A tryptophan on a β-strand is the most distinctive residue of this site on the antibiotic biosynthesis monooxygenase from Micrococcaceae. It belongs to a hydrophobic patch, while other parts of the site offer acidic side chains and backbone available for hydrogen bonding. The binder is a nanobody. All structures and outcomes here are computed predictions, not measurements, and real binding may differ.

Target sequence: MLNPLPDRQETAGVWLMPVFVAKAGHEAELRDALHSLQTLSRNDPGCLEYTVFSDGQRPGTFILFEGWADNEDLEAHNKEVHVKEFLTGAEPLLAVPLAVTPLTPLT

Starting nanobody: QLQLVESGGGLVQAGGSMRLSCAASGFTDIIAMGWHRQAPGKQRELVAKIFNGKTRYDDSVKGRFTISRDNTKNTVYLQMNSLKVEDTAVYYCAAHIYRRFRVYRYWGQGTQVTVSS

Modelled complex:
Amino acid sequence: MLNPLPDRQETAGVWLMPVFVAKAGHEAELRDALHSLQTLSRNDPGCLEYTVFSDGQRPGTFILFEGWADNEDLEAHNKEVHVKEFLTGAEPLLAVPLAVTPLTPLT
Amino acid sequence: QLQLVESGGGLVQAGGSMRLSCAASGFTDIIAMGWHRQAPGKQRELVAKIFNGKTRYDDSVKGRFTISRDNTKNTVYLQMNSLKVEDTAVYYCAAHIYRRFRVYRYWGQGTQVTVSS
Repeated sequence: MLNPLPDRQETAGVWLMPVFVAKAGHEAELRDALHSLQTLSRNDPGCLEYTVFSDGQRPGTFILFEGWADNEDLEAHNKEVHVKEFLTGAEPLLAVPLAVTPLTPLT
Repeated sequence: QLQLVESGGGLVQAGGSMRLSCAASGFTDIIAMGWHRQAPGKQRELVAKIFNGKTRYDDSVKGRFTISRDNTKNTVYLQMNSLKVEDTAVYYCAAHIYRRFRVYRYWGQGTQVTVSS
């Protein structure tokens, strides 16, 4: 048969887990900013998942689970005005620098 | 088995037009389709992509190329107008499928587009 299969299929997709830790007294402001970011980011082309969670053991810590169809979609998302505005507005609300963990699905 | 079948490539004069087609068979969960191209000695690069009805184009083809998708036939088209010698490349169809947090990108075999001056 004429077309070799291994060159025709590749893994794509980018999965990230940013963690946001609010300064004391700024938890509600950060939560609201993250909710707005979630709403806008879900409309960005290539967004597969964009959901913010509260950490059940650490009040004021928020965990974002995000997935993108490929790296080009993530790069375009990072250049969006709503992302840049979120990061500028959130920076004074964070107790520690933003930490982003890349994720790989296990199965 | 999943297949992408490209058609429509060939030789065309500069300033001319050409339409590429790519039919996907065996897919039930395509989230995006698009076209990439690879000129000799260069890396494969995005030309155009359609995701949930939204399109994205490389800057070098904006205003000249149009991507569209017929969801009833699982087919994507690339209308190429005002062709330039620089558009000469092998054009590859791509499809992304997404299932259970896994994304796979599938490629067609490629079709040659040659633009003569």

Numbering runs sequentially along each chain rather than by an antibody scheme, and residues belong to the binder unless marked as the target's. At the start, CDR3 residues Y98 and F101 lie against that tryptophan, target W15. The backbones of V103, R105 and framework W107 pair with target A12, E10 and R8. In CDR2, F51 rests on the loop around target P45, while K49 forms salt bridges with target D70 and D73. Each candidate is made from, and compared with, the best design so far, called the template.

Y104→T, in CDR3, is expected to help. Tyrosine and threonine both pack against target Q9, so that contact does not explain the gain. One possibility is that a β-branched residue favors the extended backbone through which its neighbors pair with the target. This candidate becomes the template.

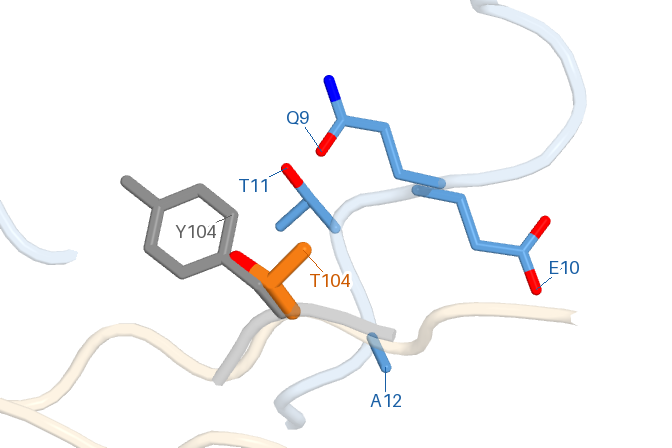
Y104→T beside target Q9, E10, T11 and A12, with the old side chain gray, the new one orange and target residues blue. Only one of the repeated predictions is pictured each time, with dashes for its possible hydrogen bonds; the text counts only contacts that most of the models share.

V103→L + Y106→W gives a large predicted loss. In the template's CDR3, V103 fits against target A12, G13 and A69, and Y106 hydrogen-bonds to target Q9. The candidate cannot be placed reliably on the target. Either larger side chain might crowd the paired backbones, but their effects cannot be separated.

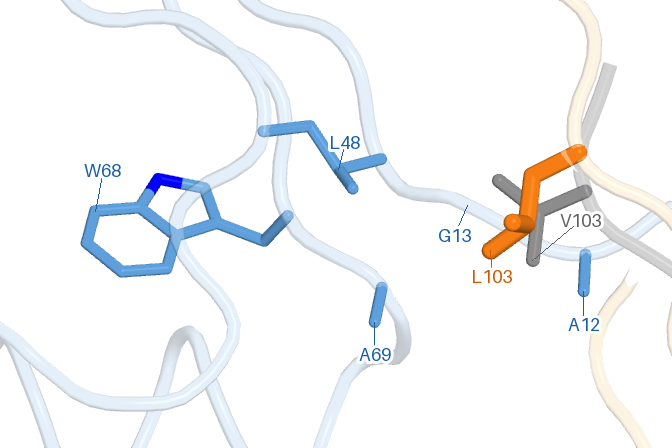
V103→L near target A12, G13, L48 and A69.

F101→D + V103→I is expected to hurt. F101 packs against target W15, F65 and P105, whereas aspartate only grazes that proline and loses the backbone hydrogen bond to the tryptophan. I103 retains valine's contacts and adds target L48. A charge facing the hydrophobic patch is therefore the likelier cause, though neither substitution is tested alone.

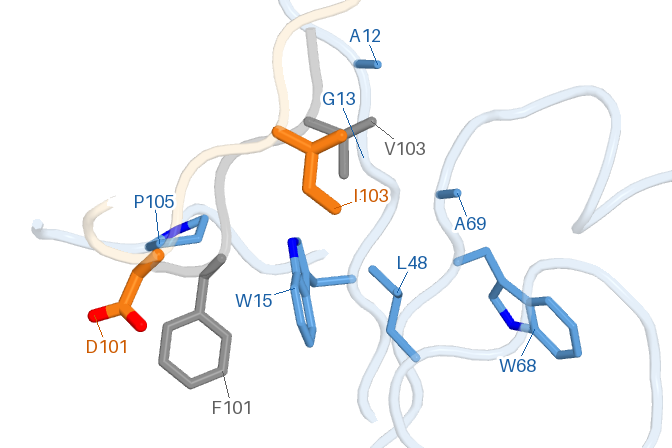
F101→D and V103→I with target A12, W15, L48, A69 and P105.

A loss is predicted for F101→V + R102→E. Valine preserves the contacts with target W15 and P105 but no longer reaches target F65. Next to it in CDR3, glutamate hydrogen-bonds to target T107, whose backbone the arginine bound. Reduced hydrophobic coverage may be responsible, as may negative charge brought toward an acidic site.

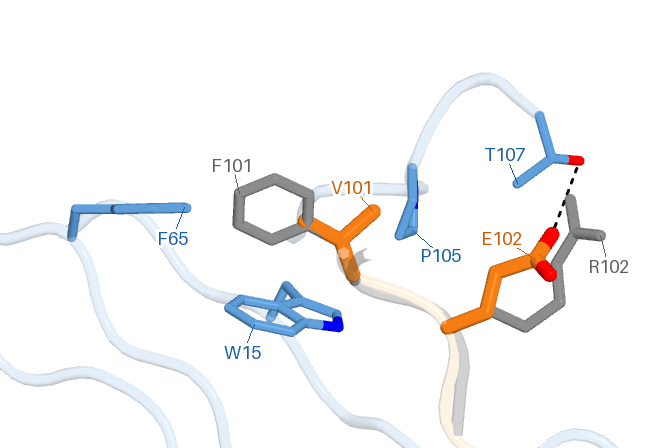
F101→V and R102→E with target W15, F65, P105 and T107.

H96→Q, in CDR3, brings a predicted loss. Histidine lies against target A69 and hydrogen-bonds to target D70; glutamine keeps only a marginal contact with the alanine. The nanobody shifts, forming new contacts with target D44 and E49 but breaking the K49 salt bridge to target D70. The ring appears to help hold the binder in position.

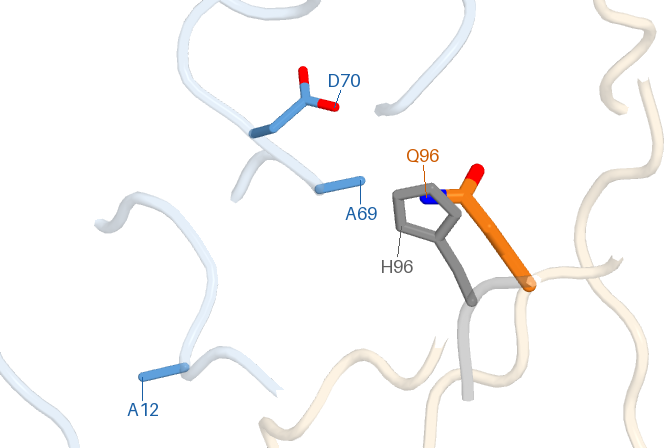
H96→Q beside target A12, A69 and D70.

T55→V + Y106→T is predicted to be neutral, and the template stays. CDR2 position 55 goes from no stable contact to brushing target P45. T106 gives up tyrosine's hydrogen bond to target Q9, and framework Q109 loses its packing on target R8. These contacts seem dispensable, unless the valine compensates.

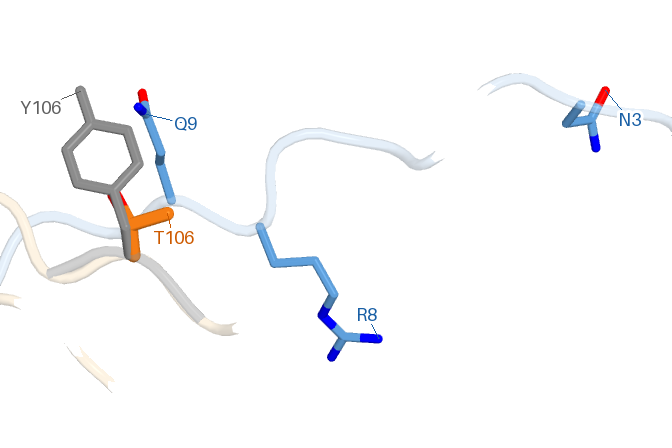
Y106→T near target N3, R8 and Q9.

I31→L + R56→M leaves the prediction essentially unchanged and is not adopted. In CDR1, leucine firms up a faint contact with target L48. In CDR2, methionine loses arginine's salt bridge to target D73 but still packs against target D73 and A76, adding target P45. Extra packing may offset the lost charge pair.

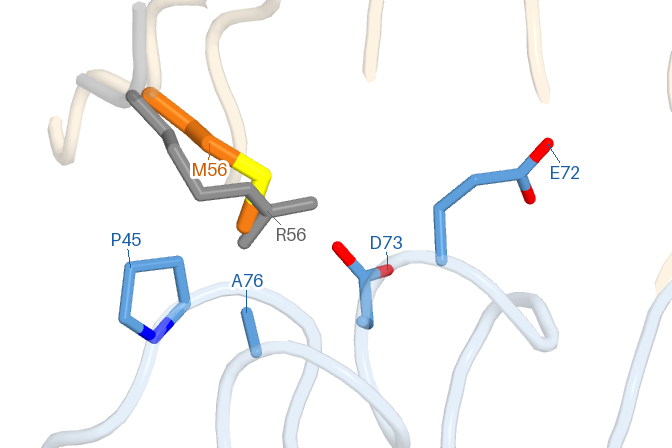
R56→M among target P45, E72, D73 and A76.

K49→G + Y106→Q is expected to hurt severely. Glycine removes the amine that pairs with target D70 and D73, glutamine replaces the ring lying on target Q9, and no dependable binding pose emerges. Since an earlier candidate tolerates threonine at 106, suspicion falls mainly on the missing lysine.

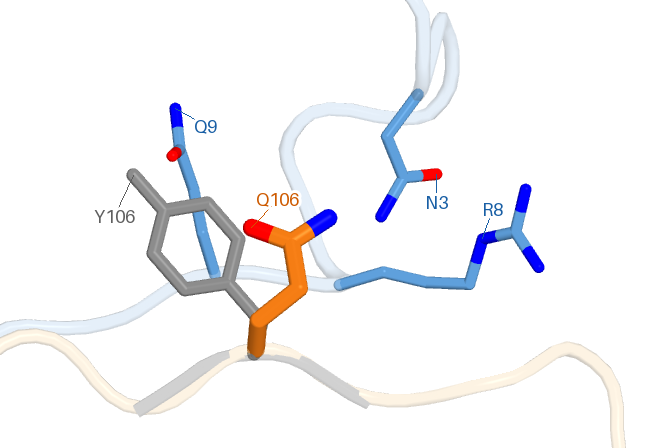
Y106→Q near target N3, R8 and Q9, with the candidate laid onto the template's pose.

For R56→K + R105→N, the predicted loss is large. K56 still forms salt bridges, now with target E72 as well as D73. Neutral N105, however, forfeits arginine's bridges to target E10, D70 and E72, and its backbone partner changes from target E10 to Q9 as the nanobody shifts. With position 56 tolerating methionine earlier, R105 is the more plausible source of the loss.

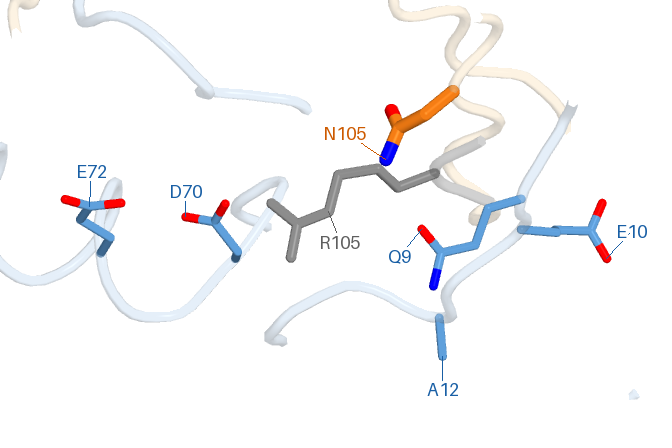
R105→N with target Q9, E10, D70 and E72.

F51→H + H96→N is expected to hurt. H51 makes hydrogen bonds to the backbone of target D44 and G46 but lacks phenylalanine's packing on target L48. N96 loses both target A69 and D70. As with glutamine at 96, the binder moves and K49 parts from target D70, suggesting that new polar contacts do not make up for the original arrangement.

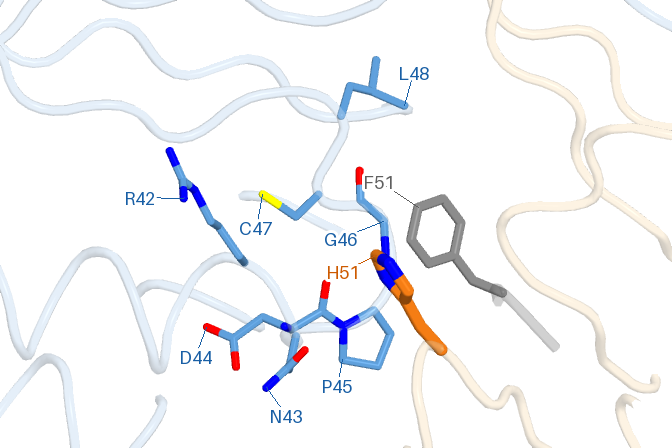
F51→H beside target D44, P45, G46, C47 and L48.

Little change is predicted for R56→N + R102→S, so the template is retained. The shorter side chains give up the salt bridge to target D73 and the hydrogen bond to target T107, keeping only glancing contacts, while framework L46 meets target E72. Neither arginine appears essential.

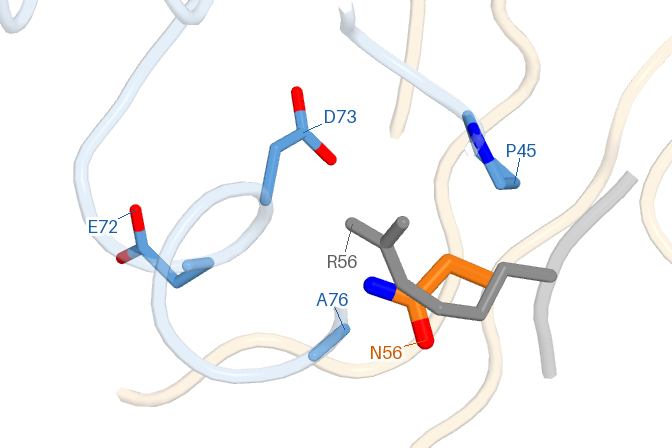
R56→N near target P45, E72, D73 and A76.

F101→R + T104→R produces a large predicted loss. The template packs these positions against the hydrophobic patch and target Q9, respectively, but the candidate's placement is too uncertain to assign contacts. Arginine may suit the patch poorly, which would fit both earlier losses involving F101, although position 104 could contribute.

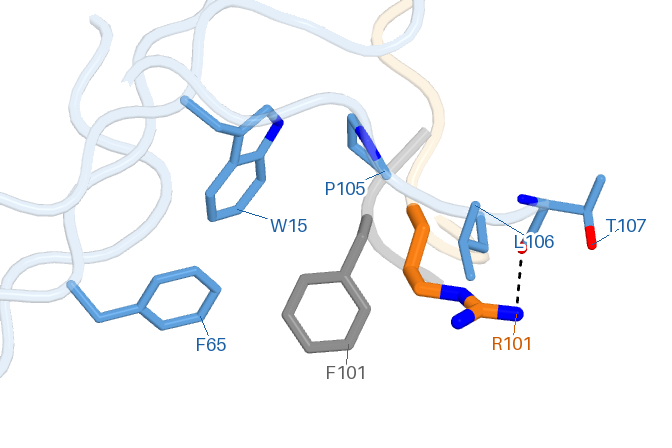
F101→R with target W15, F65 and P105.

K49→N is expected to hurt greatly. Asparagine is shorter than lysine and uncharged, so it cannot reproduce the salt bridges to target D70 and D73, and the modelled complex becomes unreliable. This single substitution isolates the importance of K49 and supports the interpretation of the glycine candidate.

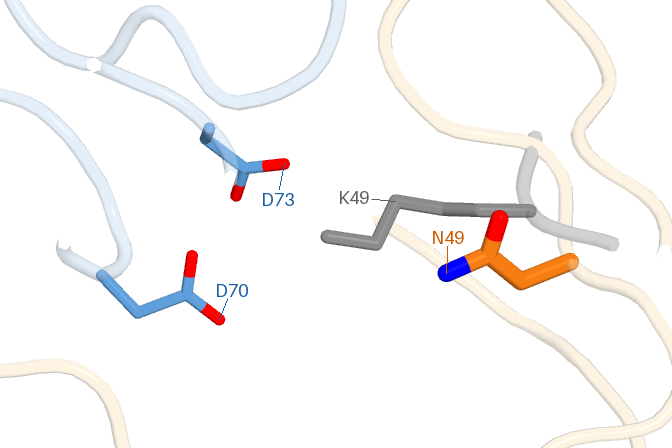
K49→N beside target D70 and D73.

T55→I + R102→I yields a predicted gain. Position 55 makes no lasting contact before or after. I102 trades arginine's hydrogen bond to the target T107 backbone for packing on target P105, and F51 gains contacts with target C47 and A69. A nonpolar side chain plausibly suits the proline ring, but either substitution could be responsible. Both enter the template.

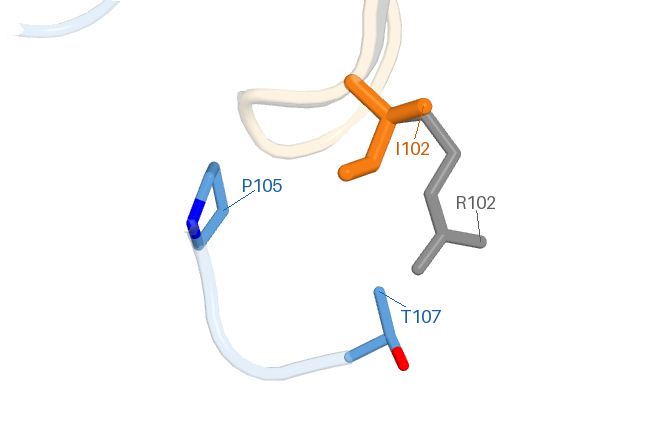
R102→I beside target P105 and T107.

N52→R + R100→G is expected to help. Neither original residue contacts the target consistently. R52, in CDR2, only skims target C47 and L48, and G100, in CDR3, still has no stable partner. The contacts leave the gain unexplained, though glycine might ease the turn before F101. The pair is carried forward.

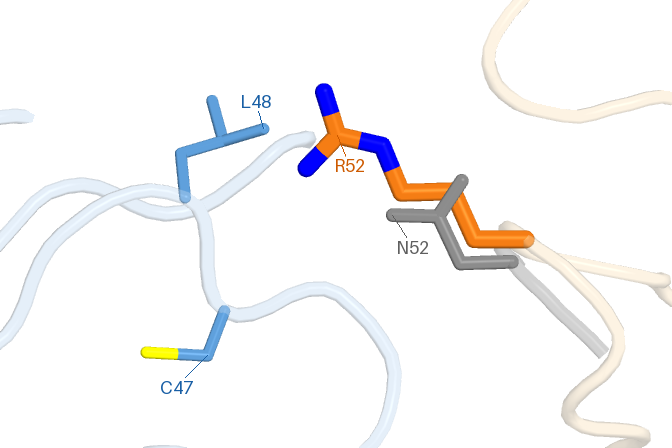
N52→R near target C47 and L48.

With Y98→W + V103→Y, a large loss is predicted. W98 keeps tyrosine's partners, target W15 and L48. Y103 retains the backbone bond to target A12 but exchanges packing on target G13 for L48, while F51 and R56 lose their hold on target P45. Added bulk may pry CDR2 away, consistent with the losses in both other candidates that enlarge V103.

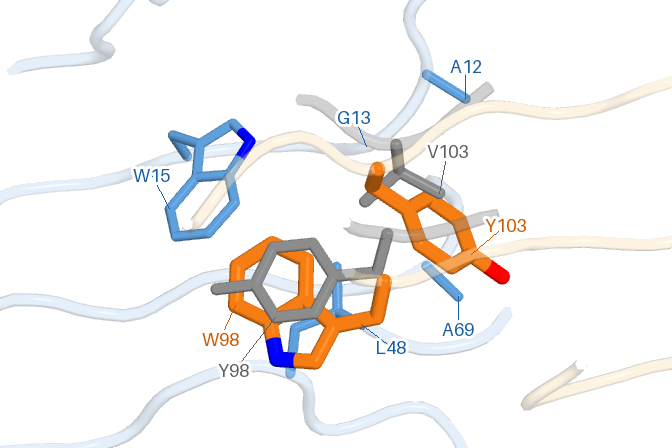
Y98→W and V103→Y with target A12, G13, W15, L48 and A69.

F51→S comes out as a predicted loss. The phenyl ring spans target P45, G46, L48 and A69, whereas serine scarcely reaches the glycine. K54 also loses its hydrogen bond to the target N43 backbone. This loop surface seems to need broad nonpolar coverage.

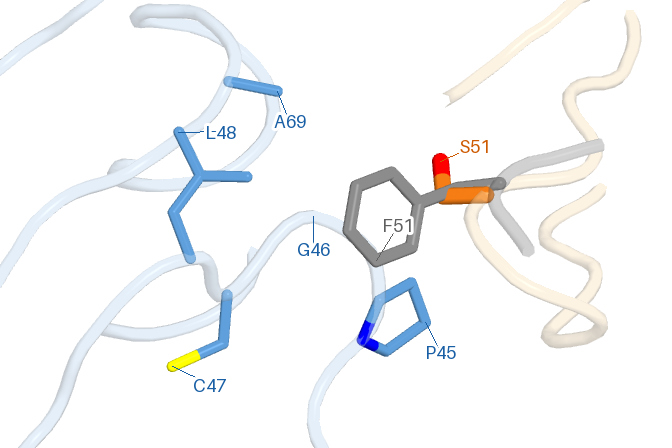
F51→S with target P45, G46, L48 and A69.

The best design overall carries N52→R + T55→I + R100→G + R102→I + Y104→T, a large predicted gain over the start, and its interface is modelled with confidence.

Final nanobody: QLQLVESGGGLVQAGGSMRLSCAASGFTDIIAMGWHRQAPGKQRELVAKIFRGKIRYDDSVKGRFTISRDNTKNTVYLQMNSLKVEDTAVYYCAAHIYRGFIVTRYWGQGTQVTVSS

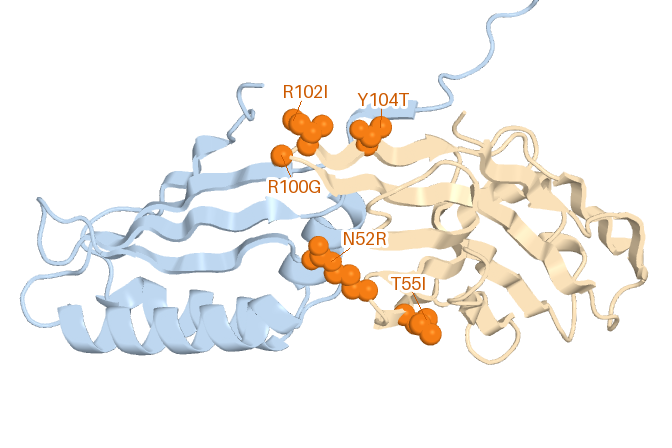
The final complex, with the target pale blue, the binder pale orange and side chains that differ from the start as orange spheres.

Against this target, the predictions favor long, positive side chains at the acidic cluster: K49 for target D70 and D73 and, on less direct evidence, R105 for target E10, D70 and E72, with H96 also engaging target D70. They favor aromatic rings on the nonpolar surfaces, with F51 over target P45 and L48, and F101 alongside Y98 at target W15. A compact V103 and threonine at 104 appear to suit the stretch that pairs with the target's backbone from R8 to A12.

Positions 56, 102 and probably 106 allow more freedom, and I55 with I102, and R52 with G100, are favored as pairs. The predictions argue against neutralizing K49 or R105, replacing H96 with an amide, putting small or polar residues at 51 or 101, and adding bulk at 103, although the evidence for positions 101, 103 and 105 comes only from paired substitutions.